# Side-chain changes in an antibody Fv directed at a Pusillimonas cupin

The target is a cupin type-2 domain-containing protein from Pusillimonas: MNGFKVRRIEDAEYVSYGPKSDLRVLIGDARQSTPIRTALQTCQPGYDVPFHCHPYIEYLIVLEGSAEFRIEDDGVQTVVAKKGDTVELHPGVWHAFTTSPTEVTQLLGIHISSERIVNYKPDVKIDSRGFRIEG

The starting binder is an antibody Fv: VH: QVQLVQSGAEVKKPGSSVKVSCKASGGIFSNLAVSWVRQAPGQGLEWMGRINPILGIINYAQKFQGRVTITADKSTSTAYMELSSLRSEDTAVYYCARRYSGYTGGNLYRSYWGQGTLVTVSS VL: DIQMTQSPSSVSASVGDRVTITCRASQGISSFLAWYQQTPGKAPKLLIYAASSLQSGVPSRFSGSGSGTDFTLTISSLQPEDFATYYCQQYLSSPLTFGPGTKVDIK

Here is the predicted structure of the unmutated complex.
């Protein structure tokens, strides 16, 4: 037994959202063995993420590019998060975002949960793993 | 359970300023967004602006830009709306309001309104 | 800014009548539309959110429909307590504009 583990990005679970976005799971597994889940999401210019929420806290850190967030808190509020910014989403808060129209955007998502749970508005289609399907 | 309690009615002269307070109680985190809405006698509802202390964002309706200042005091759970250069047409009931939209096993939506503050502007 | 209009500006109706109020946004607001009821001397009361979702405690005779720019509030069988002014409000973007209101008078 060793007291450490190196998780290689080439071994990370890969999820495609179509030609404009993908997601690599950095921390987390199907056995829900980690106290948090993290993922690196790469978005081509102008990628849109529809409204969703989680029953736990989510942090989104902008590593490259930027994103315009739409957050429901006394109506919809809009804020731009740029490289180095962190957006903190509390349980049940509906949020959506559109990435920079001109640059690739890279986000580190951190879920304070061992299980990935995403709630979408009713018109969003979802695959059997709980990831959204682009038409 | 959640209440928004506003300061009392005021009578003001043209050209002066008024500052209306809105204190949140009953379990809502005091740094959440609060909107201000006014209603002149016999008239419709008019959205004036909103402060979100957590995001550091203040939005004003264009009509009030330059005359309205909306602030919040985190330590007292109180939002304020100050309207300057008062005119007789600013006579209205001023409301603070907050709506919550979230998910806790289903969509949860709540709307909270203060009792209103009558501001009368007369010479 | 997103402008909101309502039609009609007022309506006189009898108990039991079906009343339909329309609201139009100057640009698309998806389903970020609320309907409020206001009786004289009181703060507005939320009836419908997300264009068609009925708020808890609101009678089922109230319903909302529409998306995009055109929205409708329907009272299926008008009751005496429904005498009030009705406002739509868009909440997609600031300023969170209200419609001008529709007054419902009960004969």
């Amino acid at each position: 037994m060793n007291g450490f583990k190196v998780r290689r990005i080439e071994d990370a679970e890969y999820v495609s959202y179509g030609p404009k976005s993908d997601l690599r799971v950095l921390i987390g597994d199907a056995r829900q063995s980690t106290p948090i889940r993290t993922a690196l999401q790469t978005c081509q210019p102008g990628y849109d993420v529809p409204f969703h929420c989680h029953p736990y806290i989510e942090y989104l850190i902008v590593l490259e590019g930027s994103a315009e967030f739409r957050i429901e808190d006394d109506g919809v509020q809009t804020v731009v998060a740029k490289k180095g910014d962190t957006v903190e989403l509390h349980p049940g808060v509906w949020h959506a975002f559109t990435t920079s129209p001109t640059e690739v955007t890279q986000l580190l998502g951190i879920h304070i949960s061992s299980e990935r749970i995403v709630n979408y508005k009713p018109d969003v289609k979802i695959d059997s793993r709980g990831f959204r399907i682009e038409g | 359970q959640v209440q928004l309690v506003q300061s009392g009615a005021e009578v003001k002269k043209p050209g002066s300023s008024v500052k209306v307070s809105c204190k949140a109680s009953g379990g809502i985190f005091s740094n959440l967004a609060v909107s201000w809405v006014r209603q002149a006698p016999g008239q419709g509802l008019e959205w004036m602006g909103r402060i979100n202390p957590i995001l550091g964002i203040i939005n004003y309706a264009q009509k009030f830009q330059g005359r309205v200042t909306i602030t919040a005091d985190k330590s007292t759970s109180t939002a304020y709306m100050e309207l300057s250069s008062l005119r007789s047409e600013d006579t209205a009931v001023y409301y603070c309001a907050r709506r919550y939209s979230g998910y806790t096993g289903g969509n949860l939506y709540r709307s909270y309104w203060g009792q209103g503050t009558l501001v009368t502007v007369s010479s | 800014d997103i402008q909101m209009t309502q039609s009609p500006s007022s309506v006189s109706a009898s108990v039991g009548d079906r009343v339909t109020i329309t609201c139009r946004a100057s640009q698309g607001i998806s389903s970020f539309l609320a309907w409020y009821q206001q009786t004289p001397g009181k703060a507005p009361k939320l009836l419908i959110y997300a264009a068609s979702s009925l708020q808890s405690g609101v009678p089922s005779r109230f319903s909302g429909s529409g998306s995009g720019t055109d929205f409708t509030l329907t009272i299926s069988s008008l009751q005496p307590e429904d005498f009030a002014t009705y406002y739509c409000q868009q909440y997609l973007s600031s300023p969170l504009t209200f419609g001008p209101g529709t007054k419902v008078d009960i004969k």

The site centers on target loop residues D73, D74 and G75, flanked by strand residues I71, E72 and V76 to V79. Target F51, C53, G92, W94, N119 and K121 complete it. Binder residues are labeled heavy or light, and numbering is sequential along each chain. All structures, and all gains or losses in binding, are computational estimates rather than measurements.

In the starting model, heavy R98 and heavy N52 engage target D73, while heavy S35, R50 and R99 engage target D74. Light Y91 lies against target G75 and forms a backbone-to-backbone hydrogen bond with target V76. Each trial makes one change to the reference, meaning the best design so far, and is judged against it.

## CDR-H3, CDR-L3 and CDR-H2 around the acidic loop

The first trial evaluates heavy S101T, which is predicted to hurt binding severely. In the reference, this CDR-H3 serine only grazes target E72, G92 and W94, and the threonine variant cannot be placed reliably on the target. Threonine keeps the hydroxyl but adds a methyl group near the backbone, so the loss may reflect limited room or an altered loop shape.

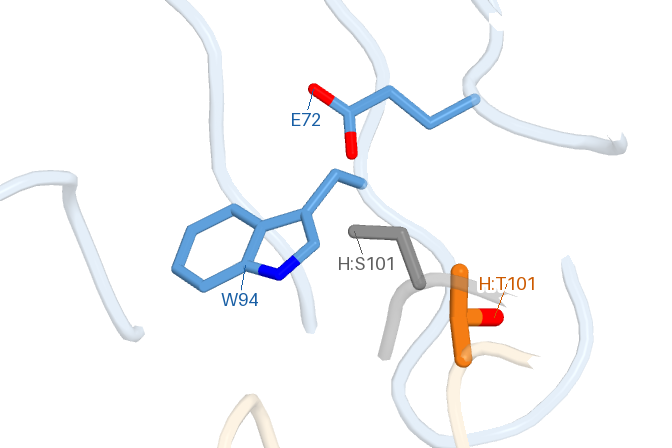
Heavy S101T is overlaid on the reference pose, with the old side chain in gray, the new one in orange, and target E72 and W94 in blue. Each close-up shows one of several predicted models, with close polar atoms joined by dashes; the text follows the consensus of the predictions, so the two can differ.

In the light S93L variant, predicted recognition of the target is much poorer than in the reference. The CDR-L3 serine has no consistent target contact, yet with leucine the binding arrangement becomes uncertain. The contacts do not explain this result.

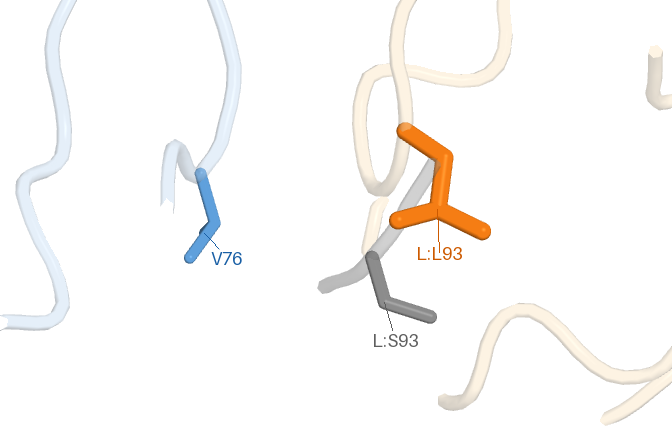
Light S93L is shown with target V76.

For heavy L55T, computed affinity declines from the reference. The CDR-H2 leucine rests against target Q77, whereas the variant has no dependable placement. Threonine is shorter and more polar, and probably covers the glutamine side chain less well.

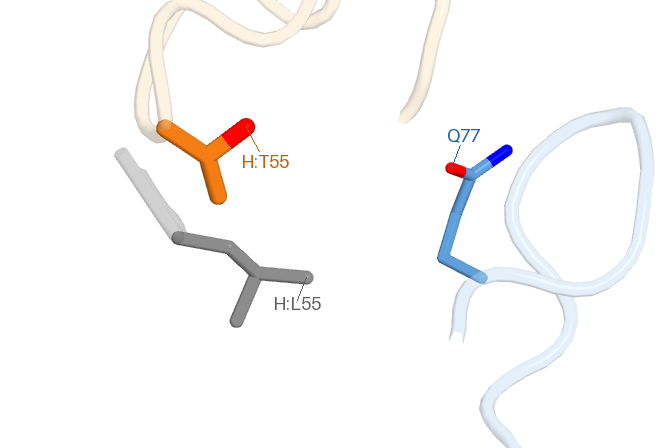
Heavy L55T is shown beside target Q77.

Next comes heavy N52Y, which is expected to weaken binding greatly. The CDR-H2 asparagine hydrogen bonds to target D73 and lies against target Q77, and no well-defined complex emerges with tyrosine. A compact amide suits donation to a nearby carboxylate, while the much longer tyrosine likely overshoots this partner and crowds the loop.

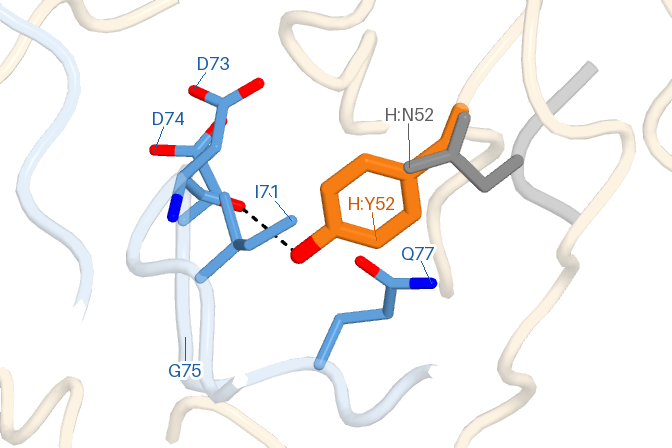
Heavy N52Y appears with target I71, D73, D74, G75 and Q77.

Modeling suggests that, upon light L96W, the binder loses much of its affinity. This CDR-L3 leucine makes only glancing contact with target D74 and G75, and the tryptophan variant has no clear binding geometry. The large indole may take up space that the tip of the target loop needs.

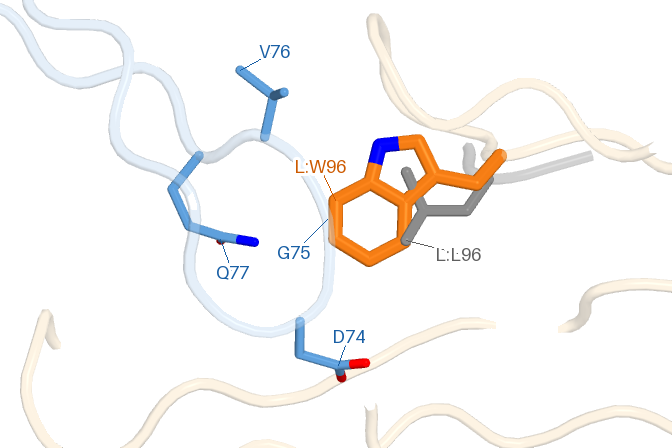
Light L96W appears with target D74, G75, V76 and Q77.

The binder bearing heavy R50W underperforms the reference by a wide margin in the prediction. The CDR-H2 arginine hydrogen bonds to the backbone of target D74 and presses against target D74 and Q77. With tryptophan, the complex is unresolved. A rigid ring system plausibly cannot reproduce the reach and hydrogen bonding of arginine, and it also removes a positive charge beside an acidic loop.

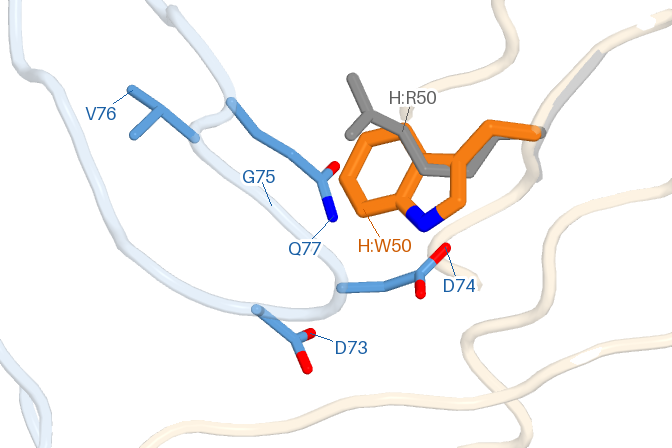
Heavy R50W is overlaid on the reference pose, with target D73 through Q77.

## CDR-H3 and CDR-L1 near target E72 and W94

Binding is next evaluated for heavy S101M, which is predicted to impair it heavily. The marginal contacts of serine with target E72, G92 and W94 give way to an uncertain placement. Methionine is flexible and unbranched, so the branching of threonine cannot account for both results. Added size is a more likely common cause.

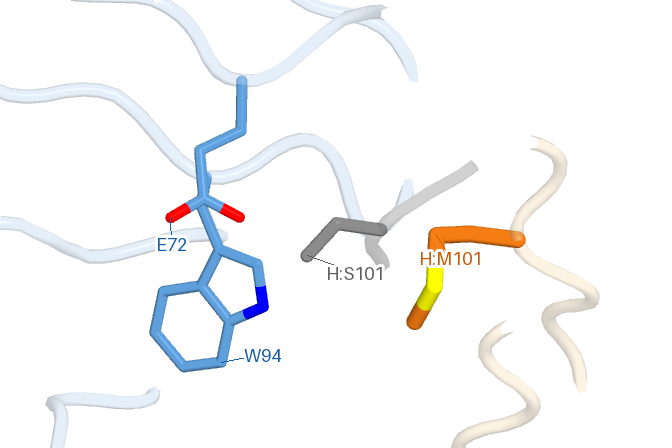
Heavy S101M is overlaid on the reference pose, with target E72 and W94.

With light F32L, modeled recognition falls far below that of the reference. The CDR-L1 phenylalanine sits against target F51, E72 and V76, while the leucine variant yields no trustworthy complex. Leucine is also hydrophobic, which suggests that this patch needs the breadth or flatness of an aromatic ring.

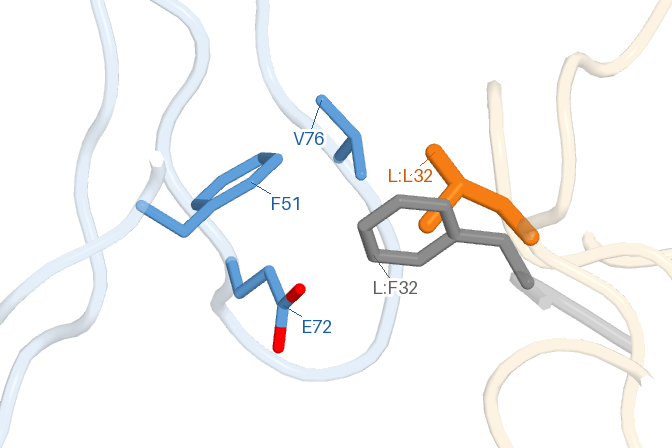
Light F32L is shown with target F51, E72 and V76.

The affinity estimate for heavy S101E shows a steep decline from the reference. Serine lies at the edge of target E72, G92 and W94, and the glutamate variant cannot be positioned with confidence. Repulsion from target E72 may contribute, but neutral threonine and methionine also fare badly. A preference for a small side chain fits all three.

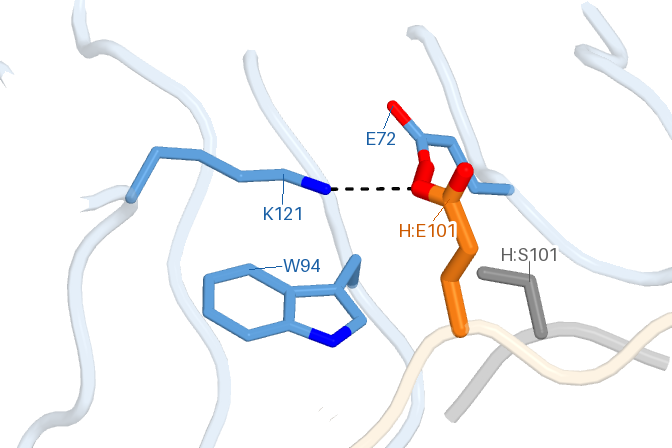
Heavy S101E is shown with target E72, W94 and K121.

The next change is heavy N107H, which sharply reduces predicted binding. This CDR-H3 asparagine just brushes target W94, and with histidine the binding mode is unclear. So slight a contact does not explain the loss, although the ring might disturb the conformation of CDR-H3.

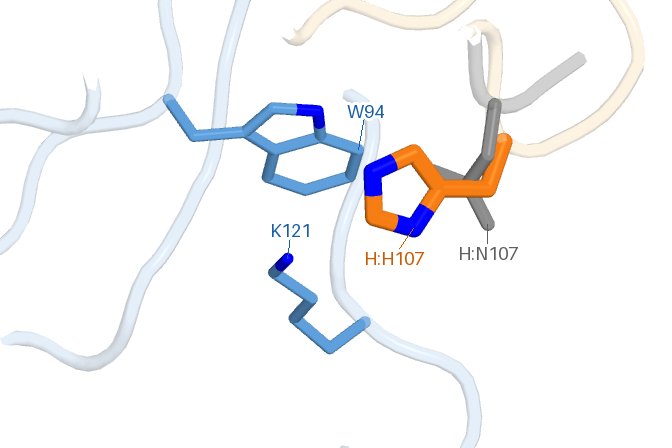
Heavy N107H appears with target W94 and K121.

## The CDR-H3 flanks and CDR-H1

Modeling suggests that heavy L108I gives the binder greater affinity for the target. Neither leucine nor isoleucine makes a persistent target contact at this CDR-H3 position, and elsewhere heavy A33 loses its packing against target D73. These contacts do not account for the gain. An indirect effect of the beta-branched side chain on loop shape is possible. Heavy L108I is carried forward into the reference.

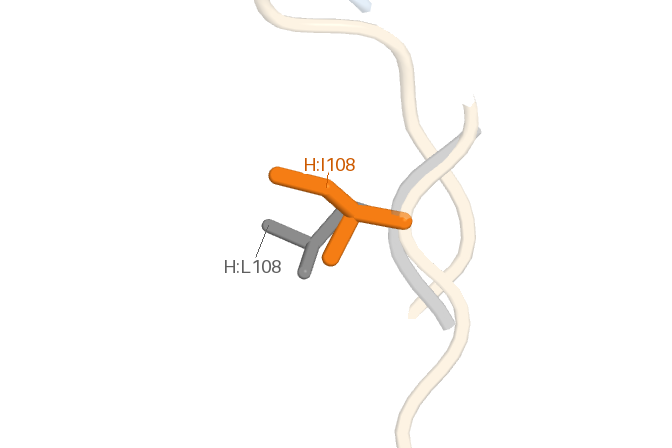
Heavy L108I is shown with no target residue close enough to draw.

The binder bearing heavy R98Y is predicted to perform far worse than the new reference. The CDR-H3 arginine forms a salt bridge with target D73, and the tyrosine variant has no reliable orientation on the target. Neutral tyrosine cannot supply this charge pairing, which appears to be an important anchor.

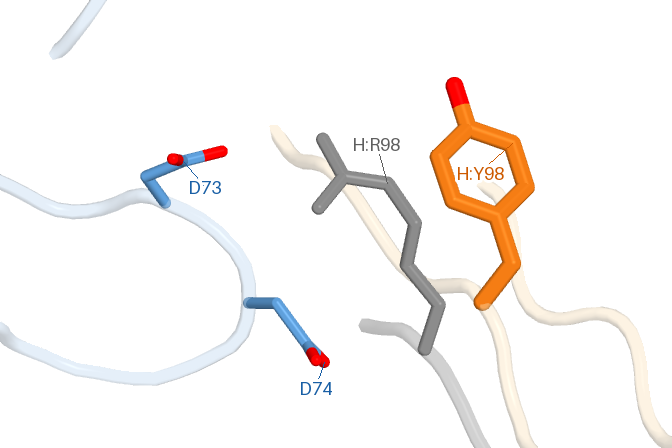
Heavy R98Y is shown with target D73 and D74.

Evaluation of heavy A33G indicates that it helps predicted binding. The CDR-H1 alanine lightly touches target D73, D74 and Q77, whereas glycine only skims target D74. Heavy R50 meanwhile gains a hydrogen bond to target Q77 and gives up its packing against target D74. Removing the methyl group may let the neighboring polar groups settle into a better arrangement. Heavy A33G joins heavy L108I in the reference.

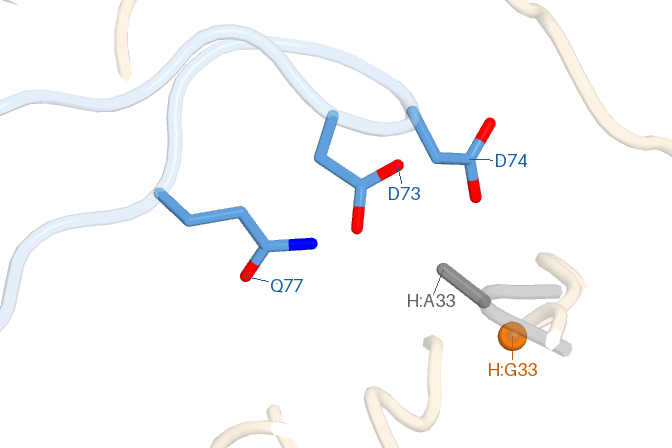
Heavy A33G is shown with target D73, D74 and Q77.

## Nonpolar and aromatic positions around the site

In the heavy I57D variant, computed recognition is much weaker than in the reference. The CDR-H2 isoleucine has only a faint contact with target T78, and the aspartate variant gives no convincing complex. Aspartate removes nonpolar surface and adds negative charge to a binder facing an acidic site, and either effect could be responsible.

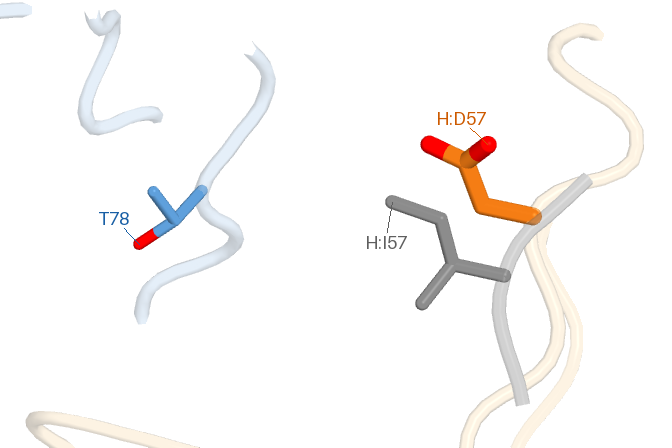
Heavy I57D appears beside target T78.

Predicted affinity for light F32I drops far below the reference. In the current reference, the phenylalanine lies against target F51, V76 and K121, while isoleucine leaves the placement in doubt. Leucine gives a similarly large loss, supporting the inference that a smaller aliphatic side chain cannot stand in for the ring.

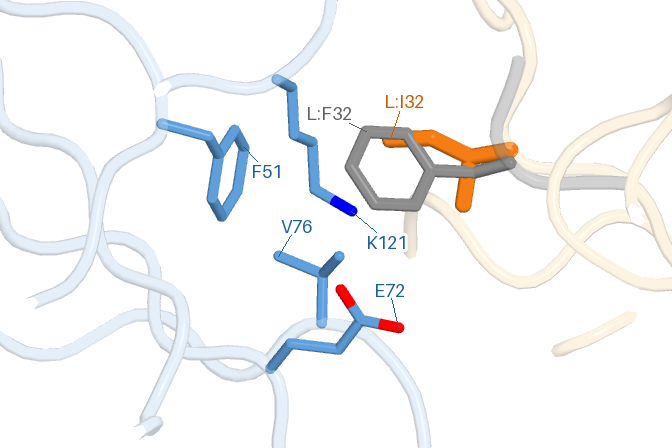
Light F32I is overlaid on the reference pose, with target F51, E72, V76 and K121.

Consider heavy Y103I, which is expected to damage binding severely. In the reference, this CDR-H3 tyrosine nestles against target C53, W94 and N119, and its backbone hydrogen bonds to that of target G92. The variant has no well-supported binding geometry. Isoleucine probably cannot span the same surface, and losing that support may also displace the backbone.

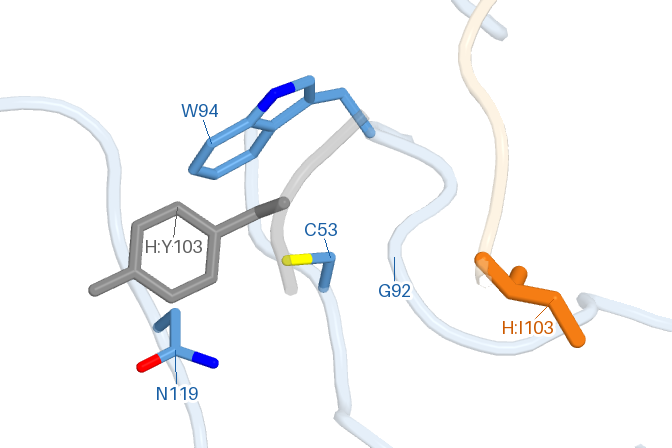
Heavy Y103I is overlaid on the reference pose, with target C53, G92, W94 and N119.

Modeling suggests that, upon heavy Y100I, the binder gains affinity. Neither side chain holds a stable contact with the target, so direct contacts offer no explanation. The residue lies between heavy R99 and heavy S101 in CDR-H3 and may influence how they are presented. Heavy Y100I is carried forward.

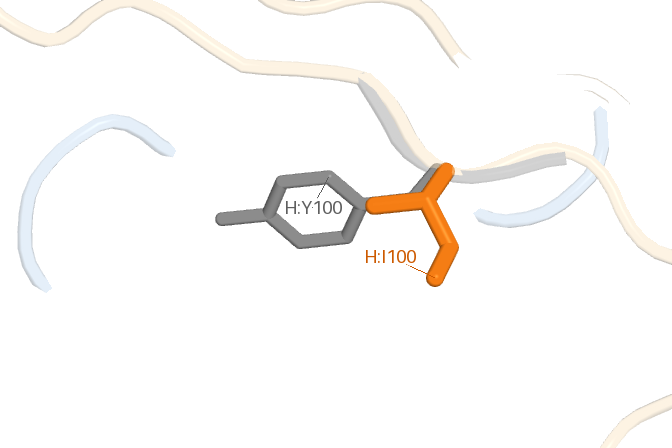
Heavy Y100I is shown with no target residue near enough to include.

## The complete interface

The best design overall combines heavy A33G, Y100I and L108I: VH: QVQLVQSGAEVKKPGSSVKVSCKASGGIFSNLGVSWVRQAPGQGLEWMGRINPILGIINYAQKFQGRVTITADKSTSTAYMELSSLRSEDTAVYYCARRISGYTGGNIYRSYWGQGTLVTVSS VL: DIQMTQSPSSVSASVGDRVTITCRASQGISSFLAWYQQTPGKAPKLLIYAASSLQSGVPSRFSGSGSGTDFTLTISSLQPEDFATYYCQQYLSSPLTFGPGTKVDIK

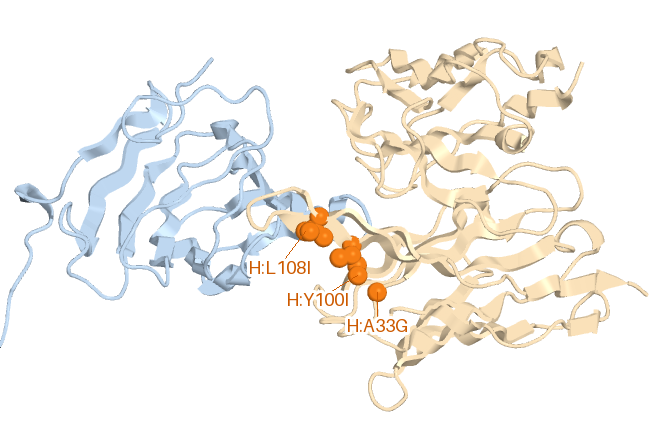
The final complex is shown with the target in pale blue, the binder in pale orange and the side chains that differ from the start as orange spheres.

This design is predicted to bind far better than the starting Fv, although confidence in its interface is only moderate. None of the changed residues is a principal contact, which suggests that the gains are indirect. Relative to the start, new interactions appear at unchanged positions: heavy N31 hydrogen bonds to target D73, heavy S101 hydrogen bonds to target E72, and heavy I57 rests on target V79.

The predictions favor a binder that surrounds the acidic loop with positive charge and hydrogen bond donors. Heavy R98 pairs with target D73, supported by the compact amides of heavy N31 and N52. Heavy S35 and the backbone of heavy R99 hold target D74, while heavy R50 reaches target Q77 and the backbone of target D74 and V76. Light Y91 adds packing at target G75 and backbone pairing with target V76.

Around this polar center, the predictions favor aromatic rings at light 32, against target F51, V76 and K121, and at heavy 103, against target C53, W94 and N119. They favor nonpolar side chains at heavy 55 and 57 along the target strand, and small residues at heavy 33 and 101, namely glycine and serine. Away from direct contact, isoleucine is preferred over the starting residues at heavy 100 and 108.

The changes to avoid, on these predictions, are aromatic replacements for the polar anchors at heavy 50, 52 and 98, aliphatic replacements for the rings at light 32 and heavy 103, and acidic residues at heavy 57 or 101. The larger side chains tried at heavy 101, heavy 107, light 93 and light 96 are also disfavored, so sparse contact with this target should not be taken as room for added bulk.